The target was a cysteine desulfurase from Lactobacillaceae, possibly a single domain of it.

Target sequence: MAYGQKAKLQGDTRTFELSPEIKRYSLRDVGFVESKGGKFTLERSLDPNSPYNQGFKFKMTVTSALDGFKMVTTTANGIKEVNVFKGNNAETHIEQLNYILKDLMDHNIIVEE

Starting antibody Fv, numbered sequentially along each chain: VH: QVQLQESGPGLVKPSETLSLTCTVSGFSVSSSNWHWVRQAPGKGLEWLGVIGFFGTTDYNTPFTSRLTISVDTSKNQFSLKLSSVTAADTAVYYCARGHTDILPHWGQGTLVTVSS VL: EIVLTQSPDFQSVTPKEKVTITCRASQSVENFLHWYQQKPDQSPKLLIKHVSKLESGIPSRFSGSGSGTDFTLTINSLEAEDAATYYCQQRYDEIATFGQGTKLEIK

Predicted structure:
């Protein structure tokens, strides 16, 4: 997955763009952590009551210049991309994903195309 | 509805630490950024600082060495400590809920007087 | 530090007049500029966010305009309850600042 101006999660019909109003303090407010290379990374569980390190995750990374991003939904260990819109627990995953995406939009980090 | 209430001593002696708590109801303290703003008698608003959703802080430049903002999730509260106070720190202190760059919800304010 | 300078500091006004308050930033804050009203012995209240967007419950006689460094709050037909001190505020970067305030009194 490469950094870009637009992103679409596997199985999603929506396309998102990085907000032109994005700020470093907003990234920190929603839980992004800055790496030594200056990139910002957010990881959030899609299973809200799951034991530690179980279930699917949402991951988003933003470049240090705030001009590119990528997002993905993965297995718990982060290795394999998954389609969270299908499967036995999709309703729970979609609900959590939509909460996370709304939080990102409410904090001027992404916009829906 | 979000409600915020400041509490703490109204009188603090010079050189001591001013300590205030903001109790949040109707909203989780873990779900927003939280600000302290003060207003000296007859003066304008002065922004002190903010604590973010995950504990990161930004302090206004004159206060970086004296100000600490913290969160207590078990009590749904956030706090201000301002060390080494002088008479110049006499003010009404407001806590406020922030959303990105705006402060839509404010406490009622509490007067703190710094006097011997 | 981004300094916000309001004008005027004080204005005595007659009900139903149009009132204009300005806010000038020492550097561009783009649209990260907001307006608050503070009545005597009360907490500040958000009026207008992001230059021109009225907060819910705020009367339509209030409006905002501007961009970059120069911003204006307008009260189109002043009512007696609008006697208050008005503040602009920015948070373009990490540090927020307020203007010094503009006090409106009723003649």
């Amino acid at each position: 997955m490469a950094y870009g101006q637009k992103a679409k999660l596997q199985g999603d019909t929506r396309t998102f763009e990085l907000s032109p109003e994005i700020k470093r303090y907003s990234l920190r407010d929603v839980g992004f952590v800055e790496s030594k290379g200056g990139k910002f990374t957010l990881e959030r569980s899609l299973d809200p009551n799951s034991p530690y390190n179980q279930g699917f995750k949402f991951k988003m990374t933003v470049t240090s210049a705030l001009d590119g991003f990528k997002m993905v939904t993965t297995t718990a260990n982060g290795i394999k991309e998954v389609n969270v819109f299908k499967g036995n627990n999709a309703e729970t995953h979609i609900e959590q994903l939509n909460y996370i995406l709304k939080d990102l939009m409410d904090h001027n980090i992404i916009v829906e195309e | 509805q979000v409600q915020l209430q400041e509490s703490g001593p109204g009188l603090v002696k010079p050189s001591e630490t001013l300590s205030l708590t903001c109790t949040v109801s109707g909203f989780s303290v873990s779900s927003s950024n939280w600000h302290w703003v003060r207003q000296a008698p007859g003066k304008g608003l002065e922004w002190l600082g903010v604590i973010g959703f995950f504990g990161t802080t930004d302090y206004n430049t004159p206060f970086t060495s004296r100000l600490t903002i913290s969160v207590d999730t078990s009590k749904n509260q956030f706090s201000l400590k301002l060390s080494s106070v002088t008479a110049a720190d006499t003010a009404v202190y407001y806590c406020a809920r922030g959303h990105t760059d705006i402060l839509p919800h404010w406490g009622q304010g509490t007067l703190v007087t710094v006097s011997s | 530090e981004i300094v916000l300078t309001q004008s005027p500091d004080f204005q005595s006004v007659t009900p139903k007049e149009k009132v204009t308050i300005t806010c000038r930033a020492s550097q561009s804050v783009e649209n990260f500029l907001h307006w608050y009203q503070q009545k005597p012995d009360q907490s500040p209240k958000l009026l207008i966010k992001h230059v021109s967007k009225l907060e819910s419950g705020i009367p339509s006689r209030f409006s905002g305009s501007g961009s970059g460094t120069d911003f204006t709050l307008t009260i189109n037909s002043l009512e007696a309850e609008d006697a208050a001190t008005y503040y602009c505020q920015q948070r373009y970067d990490e540090i927020a600042t307020f203007g010094q305030g503009t006090k409106l009194e009723i003649k």

All structures and binding effects described here were computed, not measured.

## Variant 1: heavy-chain N33->S

Heavy-chain N33, in CDR-H1, lay against target D29 and hydrogen-bonded to it. The verdict on N33->S was reduced predicted binding, so the starting design remained the incumbent. The variant could not be placed reliably on the target, which left the cause open.

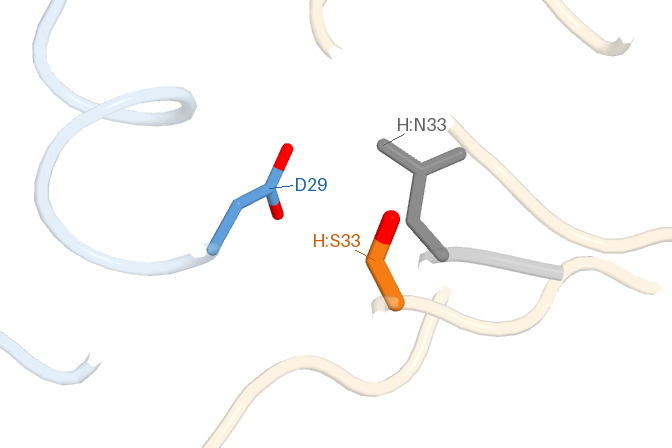
Heavy-chain N33->S beside target D29, with the old side chain gray, the new one orange and the target blue. These views use one predicted model apiece and draw its polar contacts as dashes; the text counts only contacts that most of the models share.

## Variant 2: heavy-chain G52->Y

Heavy-chain G52, in CDR-H2, only grazed target D29. Here is what G52->Y did: it raised predicted affinity, and the variant became the incumbent.

The tyrosine rested against target Y25, R28 and D29, probably filling space that glycine had left empty. Heavy-chain F54 reached target V33, heavy-chain T100 gained a backbone hydrogen bond to target D29, and light-chain E94 formed a salt bridge with target R28. That arginine lost its contact with heavy-chain T56 but was also no longer near the like charge of light-chain R91.

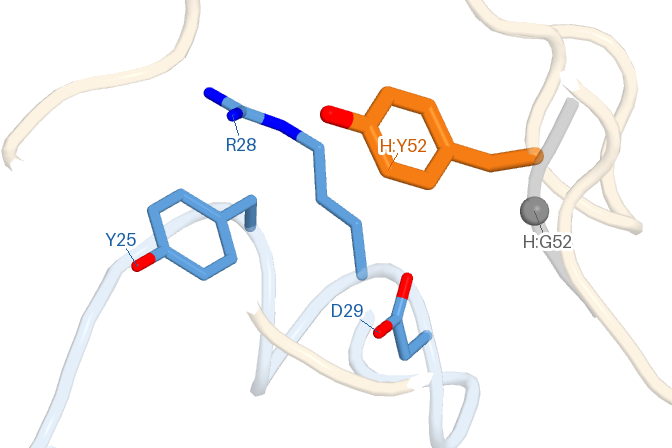
Heavy-chain G52->Y with target Y25, R28 and D29.

## Variant 3: heavy-chain F54->K

Heavy-chain F54, in CDR-H2, touched target G31 and V33. Placed in the incumbent, F54->K shifted modelled binding favorably and was carried forward. The lysine touched only G31, so the contacts did not explain the gain.

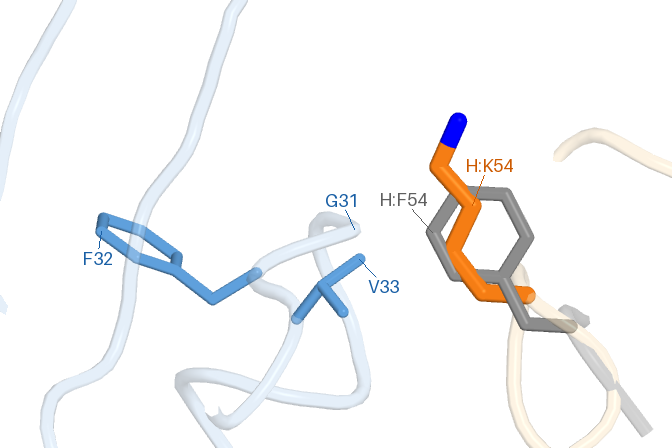
Heavy-chain F54->K with target G31, F32 and V33.

## Variant 4: light-chain Y92->G

Light-chain Y92, in CDR-L3, made a backbone hydrogen bond to target K23. The computed verdict on Y92->G was weaker binding, and the incumbent stayed. The bond survived, and light-chain E30 gained a salt bridge with K23. The cost may have come from glycine loosening the loop, which contacts alone would not show.

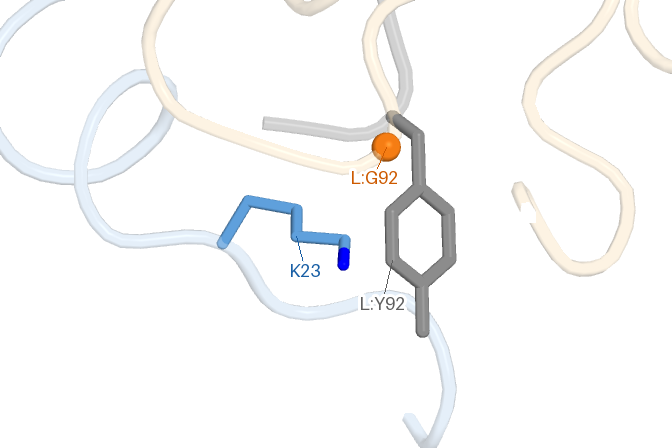
Light-chain Y92->G beside target K23.

## Variant 5: heavy-chain Y52->M

Heavy-chain Y52 sat against target Y25, R28 and D29. What Y52->M did was lower predicted affinity sharply, and it was dropped. Methionine kept Y25 and D29 but missed R28. Heavy-chain H99 also stopped packing against target H107, and heavy-chain T100 lost its bond to D29. A flexible chain apparently could not brace this site as the flat ring had.

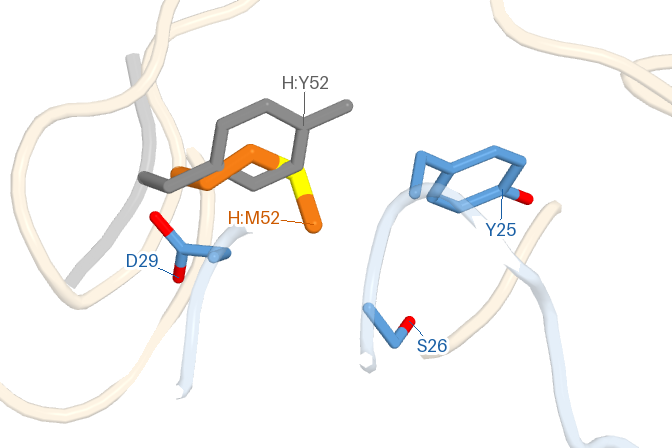
Heavy-chain Y52->M with target Y25, S26 and D29, the old binder overlaid on the new pose.

## Variant 6: heavy-chain H99->L

Heavy-chain H99, in CDR-H3, touched target D106 and H107 and hydrogen-bonded to the D106 backbone. In the incumbent, H99->L shifted predicted binding very unfavorably and was not kept. Leucine retained only H107, while light-chain E94 picked up target Y25. Leucine's side chain cannot form hydrogen bonds, which probably cost it the hold on D106.

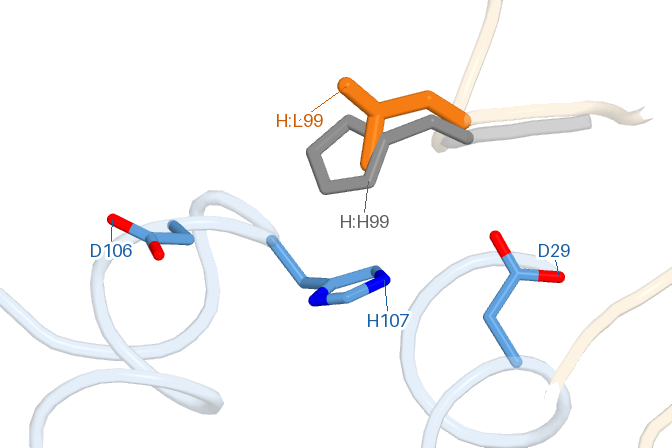
Heavy-chain H99->L with target D29, D106 and H107.

## Variant 7: heavy-chain T100->P

Heavy-chain T100, in CDR-H3, touched target H107 and bonded through its backbone to target D29. The verdict on T100->P was greatly reduced predicted binding, leaving the incumbent in place. Proline contacted target Y25, S26 and H107, but the D29 bond vanished, as did the bond from heavy-chain H99 to target D106. Proline lacks an amide hydrogen and restricts the backbone, which could account for both losses.

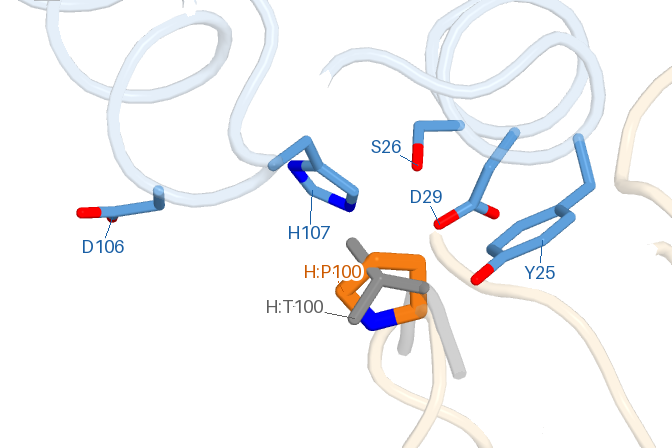
Heavy-chain T100->P with target Y25, S26, D29, D106 and H107.

## Variant 8: light-chain E94->Y

Light-chain E94, in CDR-L3, formed a salt bridge with target R28. The effect of E94->Y was a steep fall in computed affinity, and it was discarded. Tyrosine lay against target R24, Y25 and R28, but broader contact seemed a poor substitute for a negative charge beside two arginines.

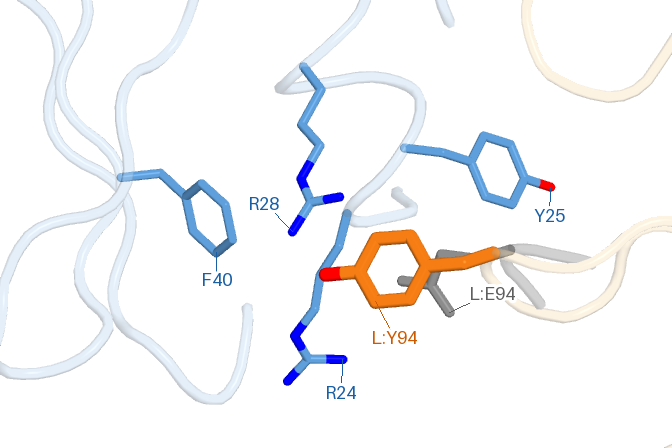
Light-chain E94->Y with target R24, Y25, R28 and F40.

## Variant 9: heavy-chain H99->Q

Heavy-chain H99 held the helical target residues D106 and H107 through packing and a hydrogen bond. Introduced into the incumbent, H99->Q made modelled binding far weaker and was set aside. Glutamine found no stable contact with the target. Polarity alone therefore seemed insufficient, and the shape of the histidine ring probably mattered too.

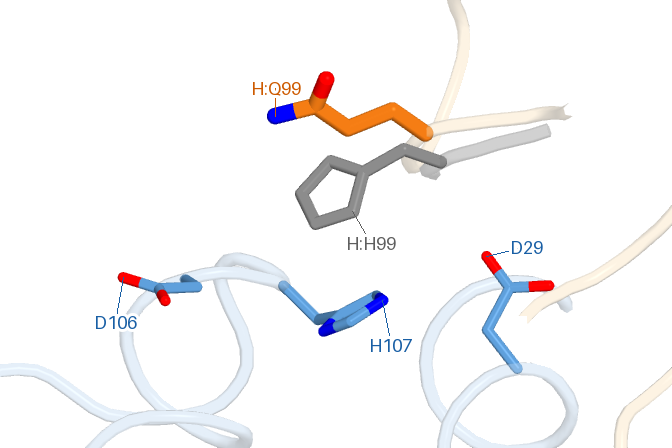
Heavy-chain H99->Q with target D29, D106 and H107.

## Variant 10: light-chain D93->W

Light-chain D93, in CDR-L3, only brushed target Y25. The verdict on D93->W was essentially unchanged predicted binding, so the aspartate stayed. Tryptophan made the same marginal contact despite its size, suggesting that this side chain lay mostly outside the interface.

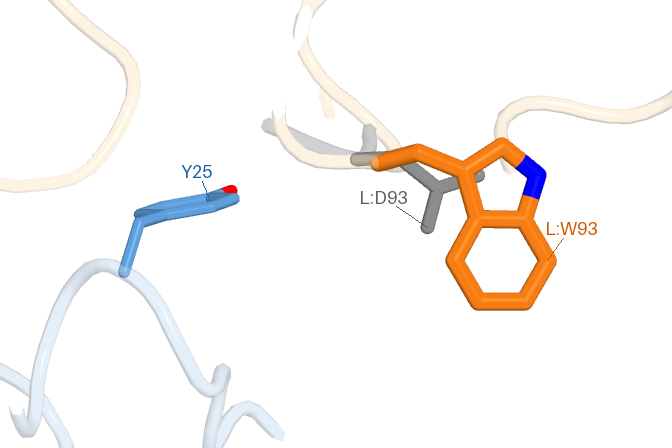
Light-chain D93->W beside target Y25.

## Variant 11: light-chain Y92->F

Light-chain Y92 engaged target K23 through a backbone hydrogen bond. Here is what Y92->F did: it kept computed affinity about level, and the incumbent stood. The bond persisted. Read alongside the glycine variant, this suggested that the hydroxyl was dispensable while the ring helped support the loop.

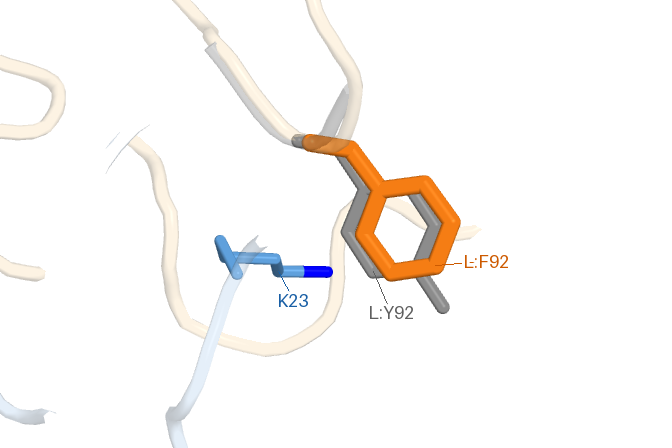
Light-chain Y92->F beside target K23.

## Variant 12: heavy-chain Y52->V

Heavy-chain Y52 spanned the helical target residues Y25, R28 and D29. Placed in the incumbent, Y52->V shifted predicted binding strongly for the worse and was rejected. No dependable arrangement of the complex emerged, so it could only be inferred that valine was too short to replace the ring.

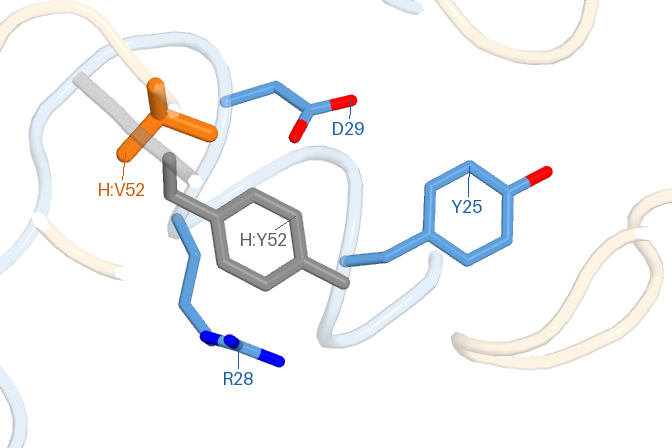
Heavy-chain Y52->V with target Y25, R28 and D29.

## Variant 13: heavy-chain D101->I

Heavy-chain D101, in CDR-H3, rested against target Y25. The computed verdict on D101->I was much weaker binding, and the incumbent was retained. Isoleucine still touched Y25, while heavy-chain H99 lost its hydrogen bond to target D106. That loss need not have been the cause, since a branched, hydrophobic side chain may itself have fitted this loop poorly.

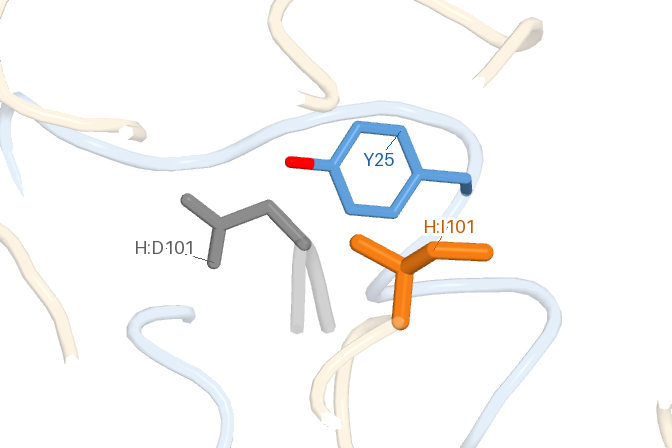
Heavy-chain D101->I beside target Y25.

## Variant 14: heavy-chain N33->S

Heavy-chain N33 still touched and hydrogen-bonded to target D29, now in an incumbent carrying heavy-chain G52->Y + F54->K. What N33->S did to this binder was raise predicted affinity, and it was carried forward.

Serine kept the hydrogen bond with less bulk. The same mutation had fared worse in the starting design, so its value depended on its surroundings. Possibly a smaller partner suited D29 once heavy-chain Y52 also pressed against it.

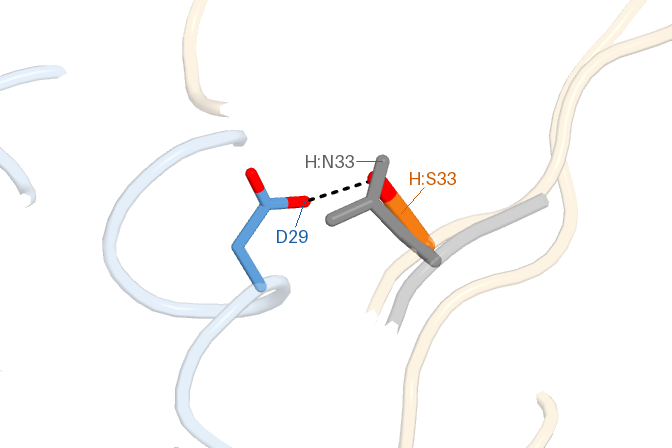
Heavy-chain N33->S beside target D29.

## Variant 15: heavy-chain S33->R

Heavy-chain S33 had a hydrogen bond to target D29. In the incumbent, S33->R shifted modelled binding unfavorably, so serine stayed. Arginine lay against D29, formed a salt bridge with it and hydrogen-bonded to target H107, while heavy-chain D58 paired with target R28. These gains did not explain the result, though confining a long, charged side chain may have cost more than they returned.

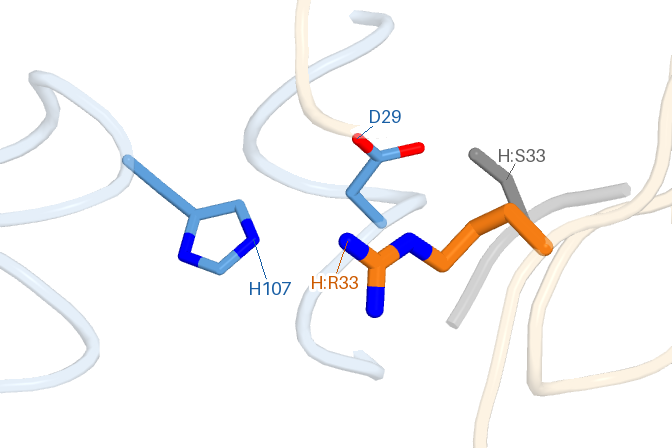
Heavy-chain S33->R with target D29 and H107.

## Variant 16: heavy-chain F53->Q

Heavy-chain F53, in CDR-H2, touched target G31 in the incumbent. The verdict on F53->Q was improved predicted binding, and this variant took over. Glutamine lay along target D29, V30 and G31 and hydrogen-bonded to the D29 backbone. Its amide probably satisfied an exposed carbonyl where the helix gave way to a loop, which phenylalanine could not do.

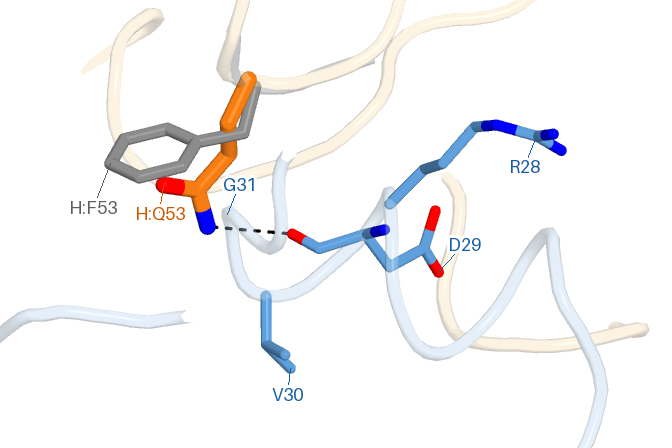
Heavy-chain F53->Q with target R28, D29, V30 and G31.

## Variant 17: light-chain R91->H

Light-chain R91, in CDR-L3, leaned on target Y25 and made a backbone hydrogen bond to it. The effect of R91->H was lower computed affinity, and arginine was retained. Histidine kept both interactions, and heavy-chain S33 gained a backbone hydrogen bond to target D29, so the contacts left the decline unexplained.

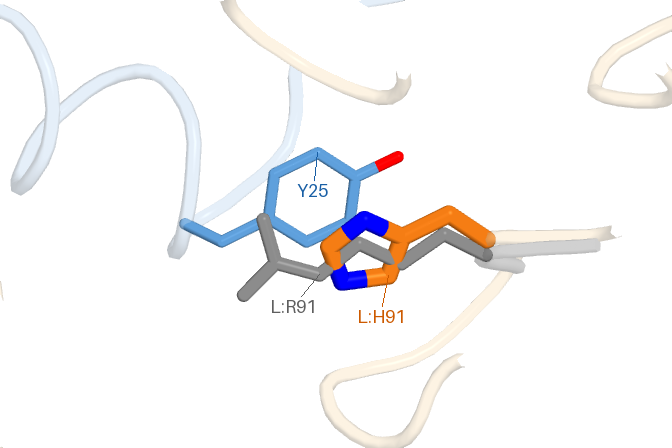
Light-chain R91->H beside target Y25.

## Variant 18: heavy-chain D101->G

Heavy-chain D101 lay against target Y25. Placed in the incumbent, D101->G left predicted binding about where it was and was not adopted. Glycine only skimmed target Y25 and D29, and heavy-chain H99 lost both its bond and its packing with target D106. Losing that bond was thus tolerable here, suggesting that the isoleucine variant had suffered from something more, perhaps bulk or hydrophobicity.

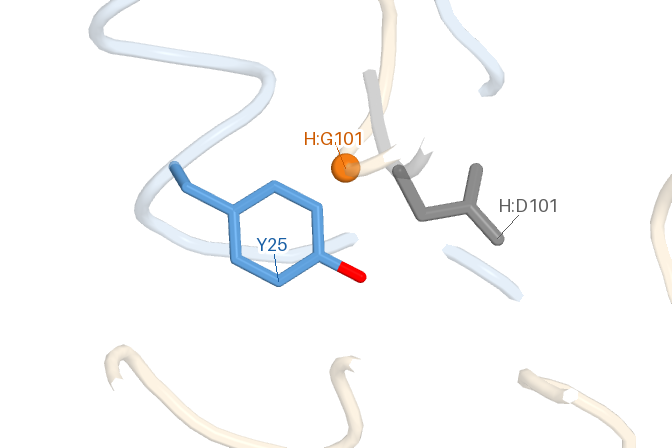
Heavy-chain D101->G beside target Y25.

## The final design and the target's preferences

The best design overall was variant 16, carrying heavy-chain N33->S + G52->Y + F53->Q + F54->K and an unchanged light chain. Its predicted binding was far better than that of the starting design, and its interface was modelled with confidence.

Final sequence: VH: QVQLQESGPGLVKPSETLSLTCTVSGFSVSSSSWHWVRQAPGKGLEWLGVIYQKGTTDYNTPFTSRLTISVDTSKNQFSLKLSSVTAADTAVYYCARGHTDILPHWGQGTLVTVSS VL: EIVLTQSPDFQSVTPKEKVTITCRASQSVENFLHWYQQKPDQSPKLLIKHVSKLESGIPSRFSGSGSGTDFTLTINSLEAEDAATYYCQQRYDEIATFGQGTKLEIK

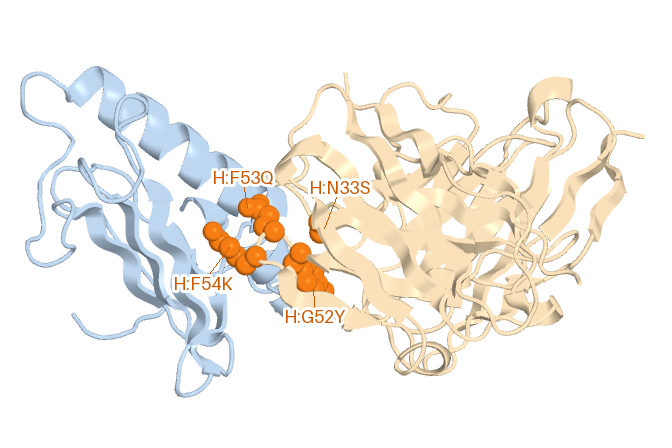
The whole final complex, with the target pale blue, the binder pale orange and the side chains that differ from the start as orange spheres.

The predictions favored a binder centered on target Y25, R28 and D29. In the heavy chain, that meant tyrosine at 52 against this helix, glutamine at 53 to bond with its backbone, and lysine over phenylalanine at 54. With those residues at 52 and 54, a small serine at 33 was the preferred partner for target D29. Heavy-chain H99 and T100 carried the interface across to target D106 and H107.

In the light chain, the predictions favored a negative charge at 94 opposite target R28, arginine at 91 against target Y25, and an aromatic residue at 92, while 93 tolerated a very different side chain. Light-chain N31 and F32 covered the target loop at E21 and K23 but were never varied.

The changes the predictions most disfavored were replacing the rings at heavy-chain 52 or 99, putting proline at heavy-chain 100 or isoleucine at 101, and trading the light-chain 94 salt bridge for aromatic packing.